The site on this target, an RNA-binding S4 domain-containing protein from a Nitrospinota bacterium, posed a problem of mixed chemistry. Arginines and lysines lay among glutamates, leucines and small alanines, so an antibody Fv had to accommodate both signs of charge alongside nonpolar surface. No binding measurements entered this work; every structure and outcome was computed.

Target sequence: MRLDLFLTVSRLVKRRSAARSLIDRGGVRLAGSPVKAGRKLAEGDELEITLGRRELRIRVLGFAGRGAAKAAARELYEVLEERLAEETPPGEDASPGEIGGPIDFLEGR

Starting Fv: VH: EVQLVESGGGLVQPGGSLRLSCAASGFFIIFHAIHWVRQAPGKGLEWVASIDQLQDDISYADSVKGRFTISADTSKNTAYLQMNSLRAEDTAVYYCARSLRGTFQYWGQGTLVTVSS VL: DIQMTQSPSSLSASVGDRVTITCRASQSIDDYLAWYQQKPGKAPKLLIYSASSLQSGVPSRFSGSRSGTDFTLTISSLQPEDFATYYCQQNLDFPLTFGQGTKVEIK

Folding the sequences together gives this model.
């Protein structure tokens, strides 16, 4: 499955265009290296993903079609490592103290 | 080590309110789905609510919609269940749990809520 | 909503017996099914995930299987520590739903 599609089907990113934007700005690495949106993933691949202030390393566990239910989408990967980055400089992103509802963090913007 | 510790249970009258806390350690709750599951005395398990900040999703059982609110405070690494308009049928042990592979691998010890006049 | 119908509600068995517990989903849930064990006064413990995958640290006498919308938990040789209540749970979609439970008692 393509990387950009996987990020969308797994609901790590809401839209495929947003997934491509994240990838294009270096927000996803495979084995420490930048990857292209079209990279075909395999089970067991480990991805390093930066979603705003959230940094995570995941293992791909499986693949599903676009119609996967919300609960099932969470099963497509395993979080191996997680870190909250320090507050970003003013003018880039909202400060940590302005964390809105849960939805805002899943866009990867 | 992953741990979940519930608190805030107690005796409350019908129509009253209570807030349960689920303090997490060994992981950041902003990366994981946190769930509340309850069990009335002598009864089975019932899912109540979920918050998944990584998936940007909140869900409630129909039996609690409009009365209960699940939330999280990332600075305290704690999830909450605000329970309003409590009824006798809400009497239960309330567990918080973290899911892995869509299943509940990590559970707290539970906190008892008794709704009685 | 996806309903899980679990049977039997209780059973009596002796140490060494083969025990079989079933759950039926009201619609297709593929392999999005888990089995839990619960002892009195304790939180549930995950035994099986994805219908047939054994959770780490769970004895190999436990196994899960699927045939269509019918799911089975099997204990191949019942041990004294296996007397408990067992629950199935679907994790395909919200609301997440459990079976009613099966109490396994000493004969």
């Amino acid at each position: 499955m393509r990387l950009d599609l996987f990020l969308t089907v797994s609901r790590l990113v809401k839209r495929r265009s947003a997934a491509r934007s994240l990838i294009d700005r270096g927000g996803v690495r495979l084995a420490g290296s930048p990857v292209k949106a079209g990279r075909k993933l395999a089970e067991g691949d480990e991805l390093e993903i930066t979603l705003g202030r959230r940094e995570l390393r995941i293992r791909v566990l499986g693949f599903a079609g676009r119609g996967a239910a919300k609960a099932a989408a969470r099963e497509l990967y395993e979080v191996l490592e997680e870190r909250l980055a320090e507050e970003t400089p003013p003018g880039e992103d909202a400060s940590p103290g302005e964390i809105g509802g849960p939805i805002d963090f899943l866009e990867g913007r | 080590e992953v741990q979940l510790v519930e608190s805030g249970g107690g005796l409350v009258q019908p129509g009253g309110s209570l807030r349960l806390s689920c303090a997490a350690s060994g992981f950041f709750i902003i990366f994981h789905a946190i769930h509340w599951v309850r069990q009335a005395p002598g009864k089975g398990l019932e899912w109540v609510a979920s918050i998944d900040q990584l998936q940007d999703d909140i869900s409630y059982a129909d039996s609690v919609k409009g009365r209960f609110t699940i939330s999280a405070d990332t600075s305290k690494n704690t999830a909450y269940l605000q329970m309003n308009s409590l009824r006798a049928e809400d009497t239960a042990v309330y567990y918080c749990a973290r899911s892995l592979r869509g299943t509940f691998q990590y559970w707290g010890q539970g906190t008892l809520v008794t709704v009685s006049s | 909503d996806i309903q899980m119908t679990q049977s039997p509600s209780s059973l009596s068995a002796s140490v060494g017996d083969r025990v079989t517990i079933t759950c039926r989903a009201s619609q297709s849930i593929d392999d999005y099914l888990a089995w839990y064990q619960q002892k009195p006064g304790k939180a549930p413990k995950l035994l099986i995930y994805s219908a047939s995958s054994l959770q780490s640290g769970v004895p190999s006498r436990f196994s899960g299987s699927r045939s269509g919308t019918d799911f089975t938990l099997t204990i191949s040789s019942l041990q004294p520590e296996d007397f408990a209540t067992y629950y199935c749970q679907q994790n395909l979609d919200f609301p997440l739903t459990f079976g009613q439970g099966t109490k396994v008692e000493i004969k």

Numbering ran sequentially along each chain, and residues marked VH or VL belong to the binder. Each design was built on, and compared with, the best one so far, termed the working design.

Incorporating VL F94G was predicted to reduce affinity. In CDR-L3, the phenylalanine had rested against target K70 and A71, whereas the glycine variant could not be placed reliably. Removing the ring probably cost nonpolar contact and loosened the loop.

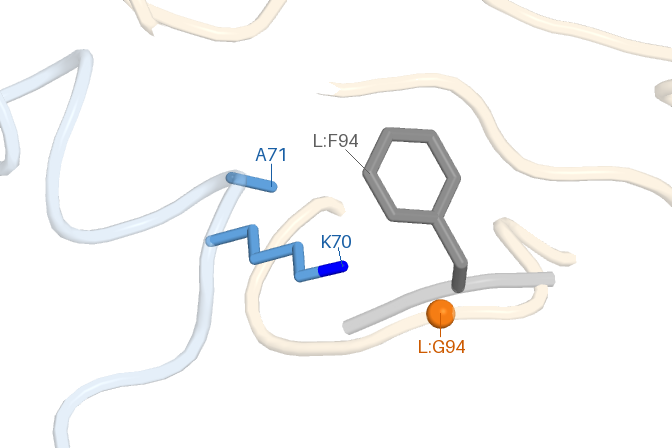
VL F94G beside target K70 and A71, with the old side chain in gray, the new in orange and target residues in blue. In every panel, a dashed line is a polar contact in that particular model; the description keeps to bonds found in a majority of the models.

The VL F94P variant showed poorer predicted binding, and its placement was also uncertain. Proline restricts the backbone where glycine frees it, so their shared result pointed to the missing ring more than to flexibility. VL F94 was retained.

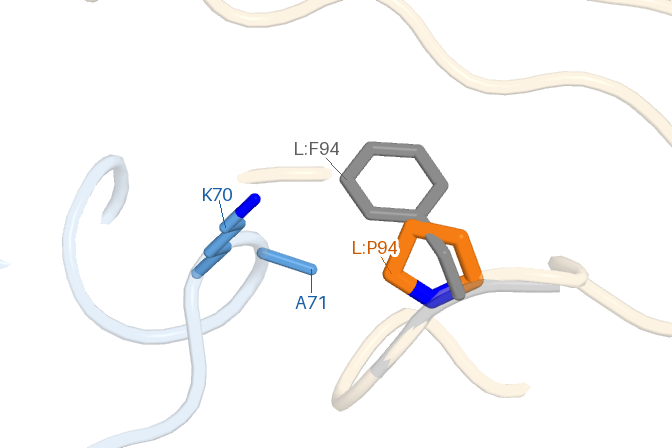
VL F94P, overlaid on the earlier pose, with target K70 and A71.

The modelled affinity of VH D52M+Q53A+D56E came out far ahead. Within CDR-H2, VH M52 exchanged a salt bridge to target R74 for packing against R74 and E75, and VH A53 gave up a backbone hydrogen bond to target R54. VH E56 paired with target R11, where the aspartate had engaged K14 and P102. The pose shifted: VH F28 gained target R83, and VH F31 gained target L12 and L51, although some other CDR-H1 contacts disappeared. Better nonpolar seating may have contributed, but no single swap could be credited. This became the working design.

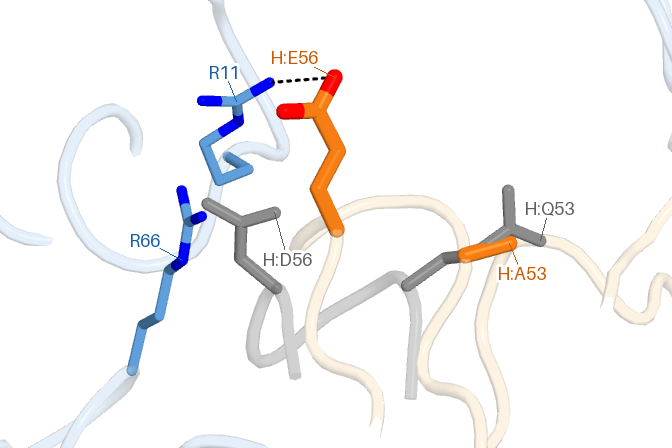
VH D56E and Q53A with target R11 and R66, the old binder overlaid on the new pose.

The VL D93Y variant was predicted to gain affinity. The CDR-L3 aspartate had only grazed target A69, K70 and A71, while tyrosine lay against A69 and K70. Its ring plausibly covered the alanine and the lysine's hydrocarbon stem better than a short carboxylate could. The swap joined the working design.

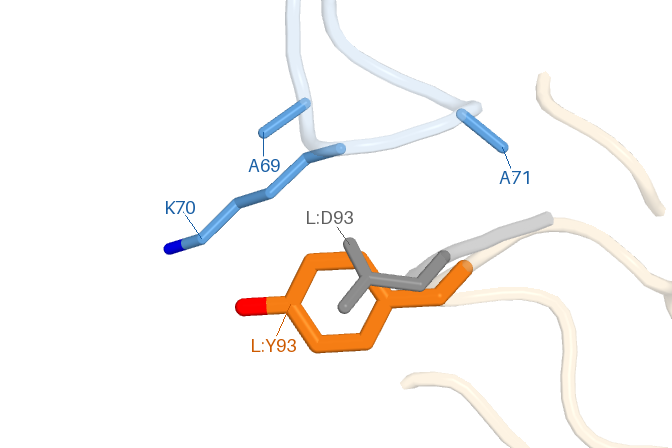
VL D93Y with target A69, K70 and A71.

For VH I30F+L54F with VL L92R, computed binding was much weaker, and no dependable pose emerged. Previously, VH I30 had contacted target P102, VH L54 had met target R11, L12 and P102, and VL L92 had lain against target K70 while bonding backbone to backbone with A71. Crowding by two rings or repulsion from target K70 could have been responsible. The set was discarded.

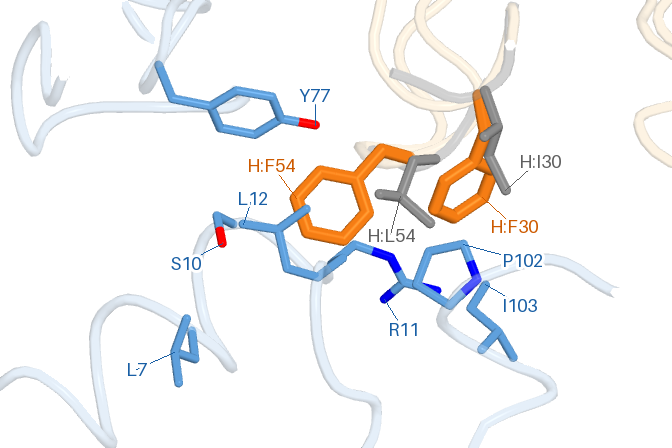
VH L54F and I30F, overlaid on the earlier pose, near target R11, L12 and P102.

VH R101E+G102E was combined with VL Y93R, and the predicted outcome was a steep decline. In CDR-H3, VH R101 had contacted target L61 and A72 and hydrogen-bonded to the A72 backbone, and the backbones of VH R101 and G102 had both bonded to target E75. The variant had no trustworthy pose and was dropped. Two acids near target E75, and an arginine replacing the ring on target K70, suggested repulsion at both places.

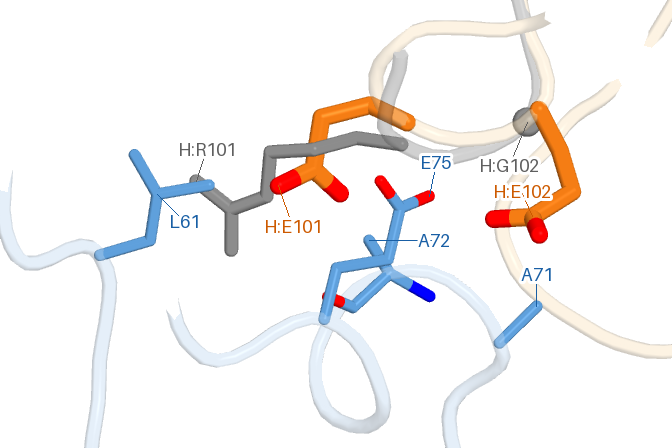
VH R101E and G102E, overlaid on the earlier pose, with target L61, A71, A72 and E75.

Incorporating VH S59D with VL Y32A+L96W left predicted affinity essentially unaltered. VH D59 turned a hydrogen bond with target R74 into a salt bridge, VL W96 made fuller contact with target A71, and VL D30 paired with target K70. Meanwhile, VL A32 lost the tyrosine's contact with target A72, and VH L54 left target P102. Gains and losses may have cancelled, and the working design stood.

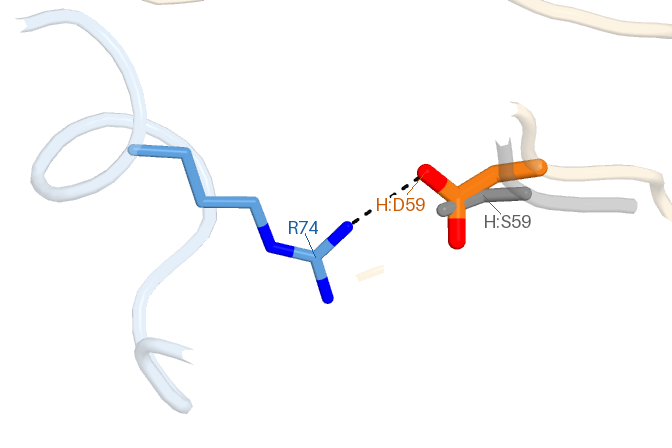
VH S59D with target R74.

The VL D30R variant showed far poorer modelled binding and was rejected. The CDR-L1 aspartate had only brushed target K70, and arginine found no stable partner. The pose moved, and VL L92 lost its packing on that lysine. So faint an original contact hardly explained the size of the effect, but reversing a charge near a basic residue could have repelled the loop.

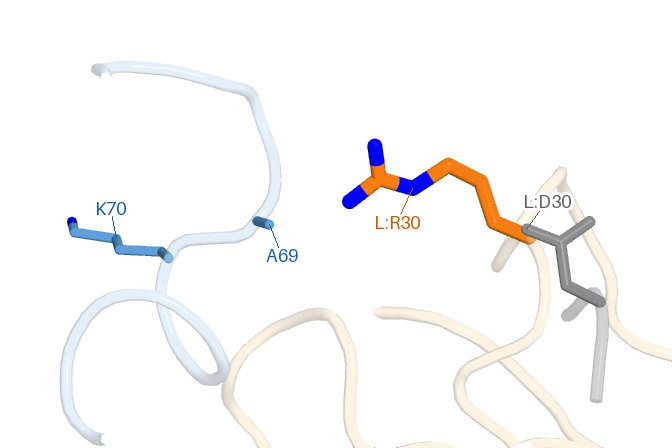
VL D30R with target A69 and K70.

The predicted affinity of VH F31V with VL Y32R+L96I came out far behind, and the binder could not be positioned with confidence. VH F31 had spanned target L12, R54, L56 and P102, a largely nonpolar patch that valine was probably too small to cover. However, VL Y32 had contacted target A72 and VL L96 had skimmed A71, so the cause was not isolated. None of the swaps was kept.

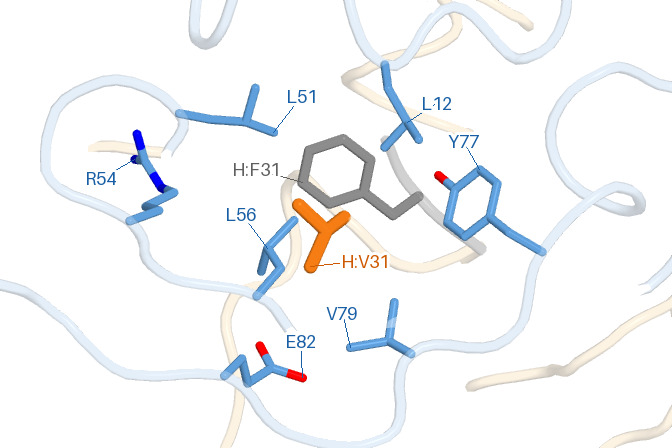
VH F31V with target residues including L12, L51, R54 and L56.

The variant carrying VH M52D with VL L92D+Y93S was expected to lose much of its affinity. VL D92 kept the backbone bond to target A71 and formed a salt bridge with K70, but VL S93 barely reached the target and VH D52 lost methionine's contact with target E75. VH L54, S59 and G102 also lost interactions. The new ion pair apparently could not repay these losses, and the working design was unchanged.

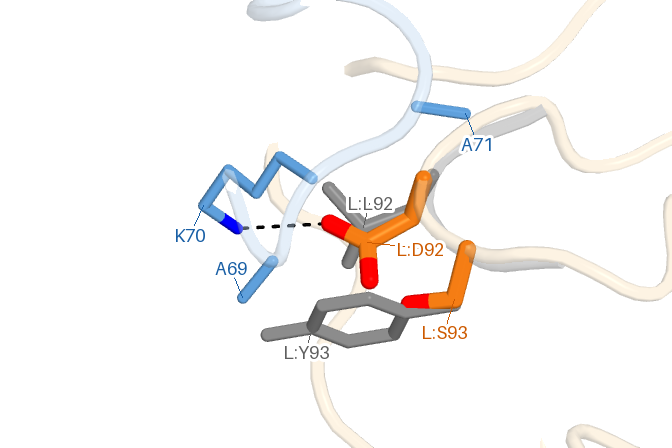
VL L92D and Y93S with target A69, K70 and A71.

For VH F28L+S99D+L100R, computed binding was weaker. VH L28 kept target R54 and the backbone bond to E82 but lost the ring's packing along E82, R83 and L84. In CDR-H3, VH D99 brought a like charge near target E75. VH R100, replacing a leucine that lay against target E78, formed a salt bridge there, as did VH R101, yet both approached target R59. Lost coverage and repulsion probably outweighed the pairing, and the set was not adopted.

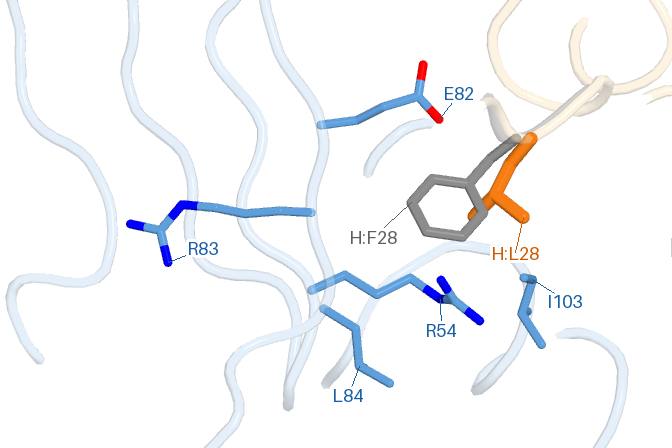
VH F28L with target R54, E82, R83, L84 and I103.

The swap VH I30T was made, and the predicted outcome was no appreciable change. Threonine contacted target P102 as isoleucine had, suggesting that a smaller, more polar branched residue sufficed at this CDR-H1 position. Isoleucine stayed.

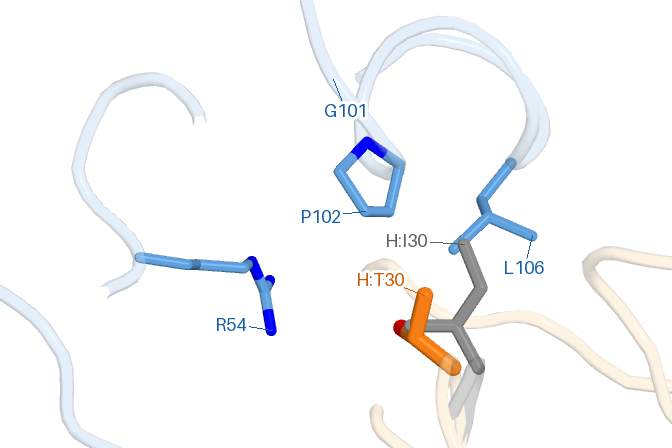
VH I30T with target R54, G101, P102 and L106.

Incorporating VH L100V had little effect on modelled affinity. Valine still lay against target E78, so leucine's extra carbon seemed dispensable. VH L54 lost target P102 without evident cost. The working design kept its leucine.

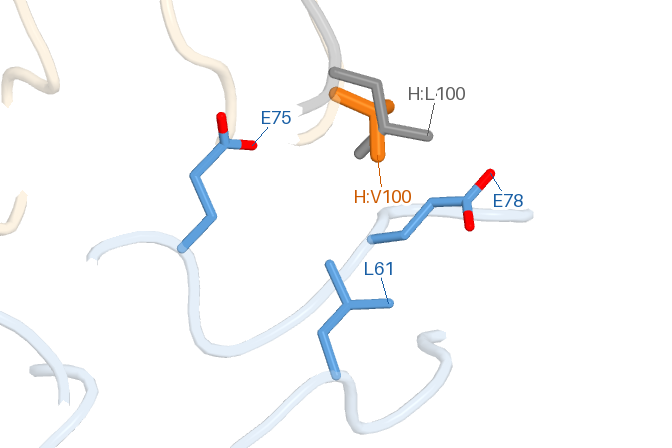
VH L100V with target L61, E75 and E78.

The VH L54F variant showed poorer predicted binding and was set aside. The ring kept target R11 and L12 but traded P102 for F105, and neighbouring VH Q55 lost its hydrogen bond to the target S10 backbone. The altered shape may have displaced this part of CDR-H2.

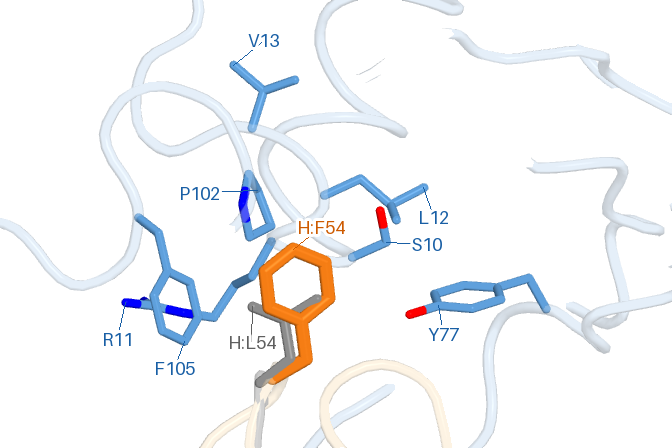
VH L54F with target residues including S10, R11, L12, P102 and F105.

The computed affinity of VH L54I with VL Y93D+F94Y came out behind. VH I54 kept target R11 and L12 but lost P102, and the bond from VH Q55 to target S10 again disappeared. VL D93 returned to glancing contact, while VL Y94 preserved the phenylalanine's contacts with target A71 and R74. Undoing the earlier tyrosine gain probably contributed, and the shape of isoleucine may also have mattered. These swaps were not kept.

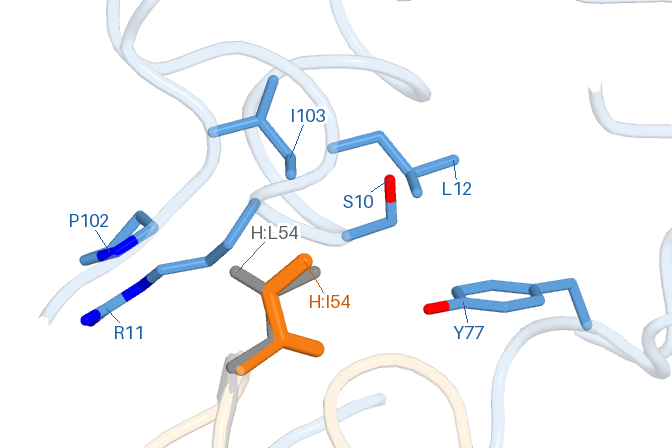
VH L54I with target residues including S10, R11, L12 and P102.

The best design overall carried VH D52M+Q53A+D56E and VL D93Y. It had a confidently modelled interface and was predicted to bind far better than the starting Fv.

Final Fv: VH: EVQLVESGGGLVQPGGSLRLSCAASGFFIIFHAIHWVRQAPGKGLEWVASIMALQEDISYADSVKGRFTISADTSKNTAYLQMNSLRAEDTAVYYCARSLRGTFQYWGQGTLVTVSS VL: DIQMTQSPSSLSASVGDRVTITCRASQSIDDYLAWYQQKPGKAPKLLIYSASSLQSGVPSRFSGSRSGTDFTLTISSLQPEDFATYYCQQNLYFPLTFGQGTKVEIK

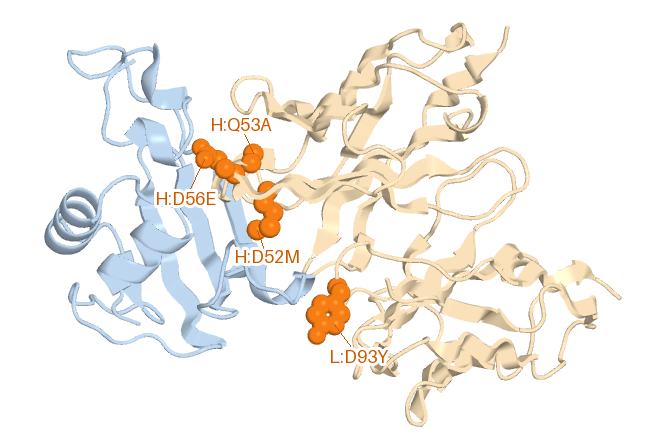
The final complex, with the target in pale blue, the binder in pale orange and side chains differing from the start as orange spheres.

The predictions favored aromatic rings at VL 93 and 94, covering target A69 to A71 and R74, and leucine at VH 54 beside target R11 and L12. Evidence from combined swaps also supported phenylalanines at VH 28 and 31, over target E82 to L84 and the L12/L56 patch, methionine at VH 52, and VH R101 and G102 bonding to target E75. Acidic VH E56 and D57 complemented target R11, R66 and R74, while VH 30 and 100 tolerated smaller branched residues. The models disfavored positive charge near target K70, added acids near target E75, removal of the interface rings, and salt bridges gained at the expense of packing.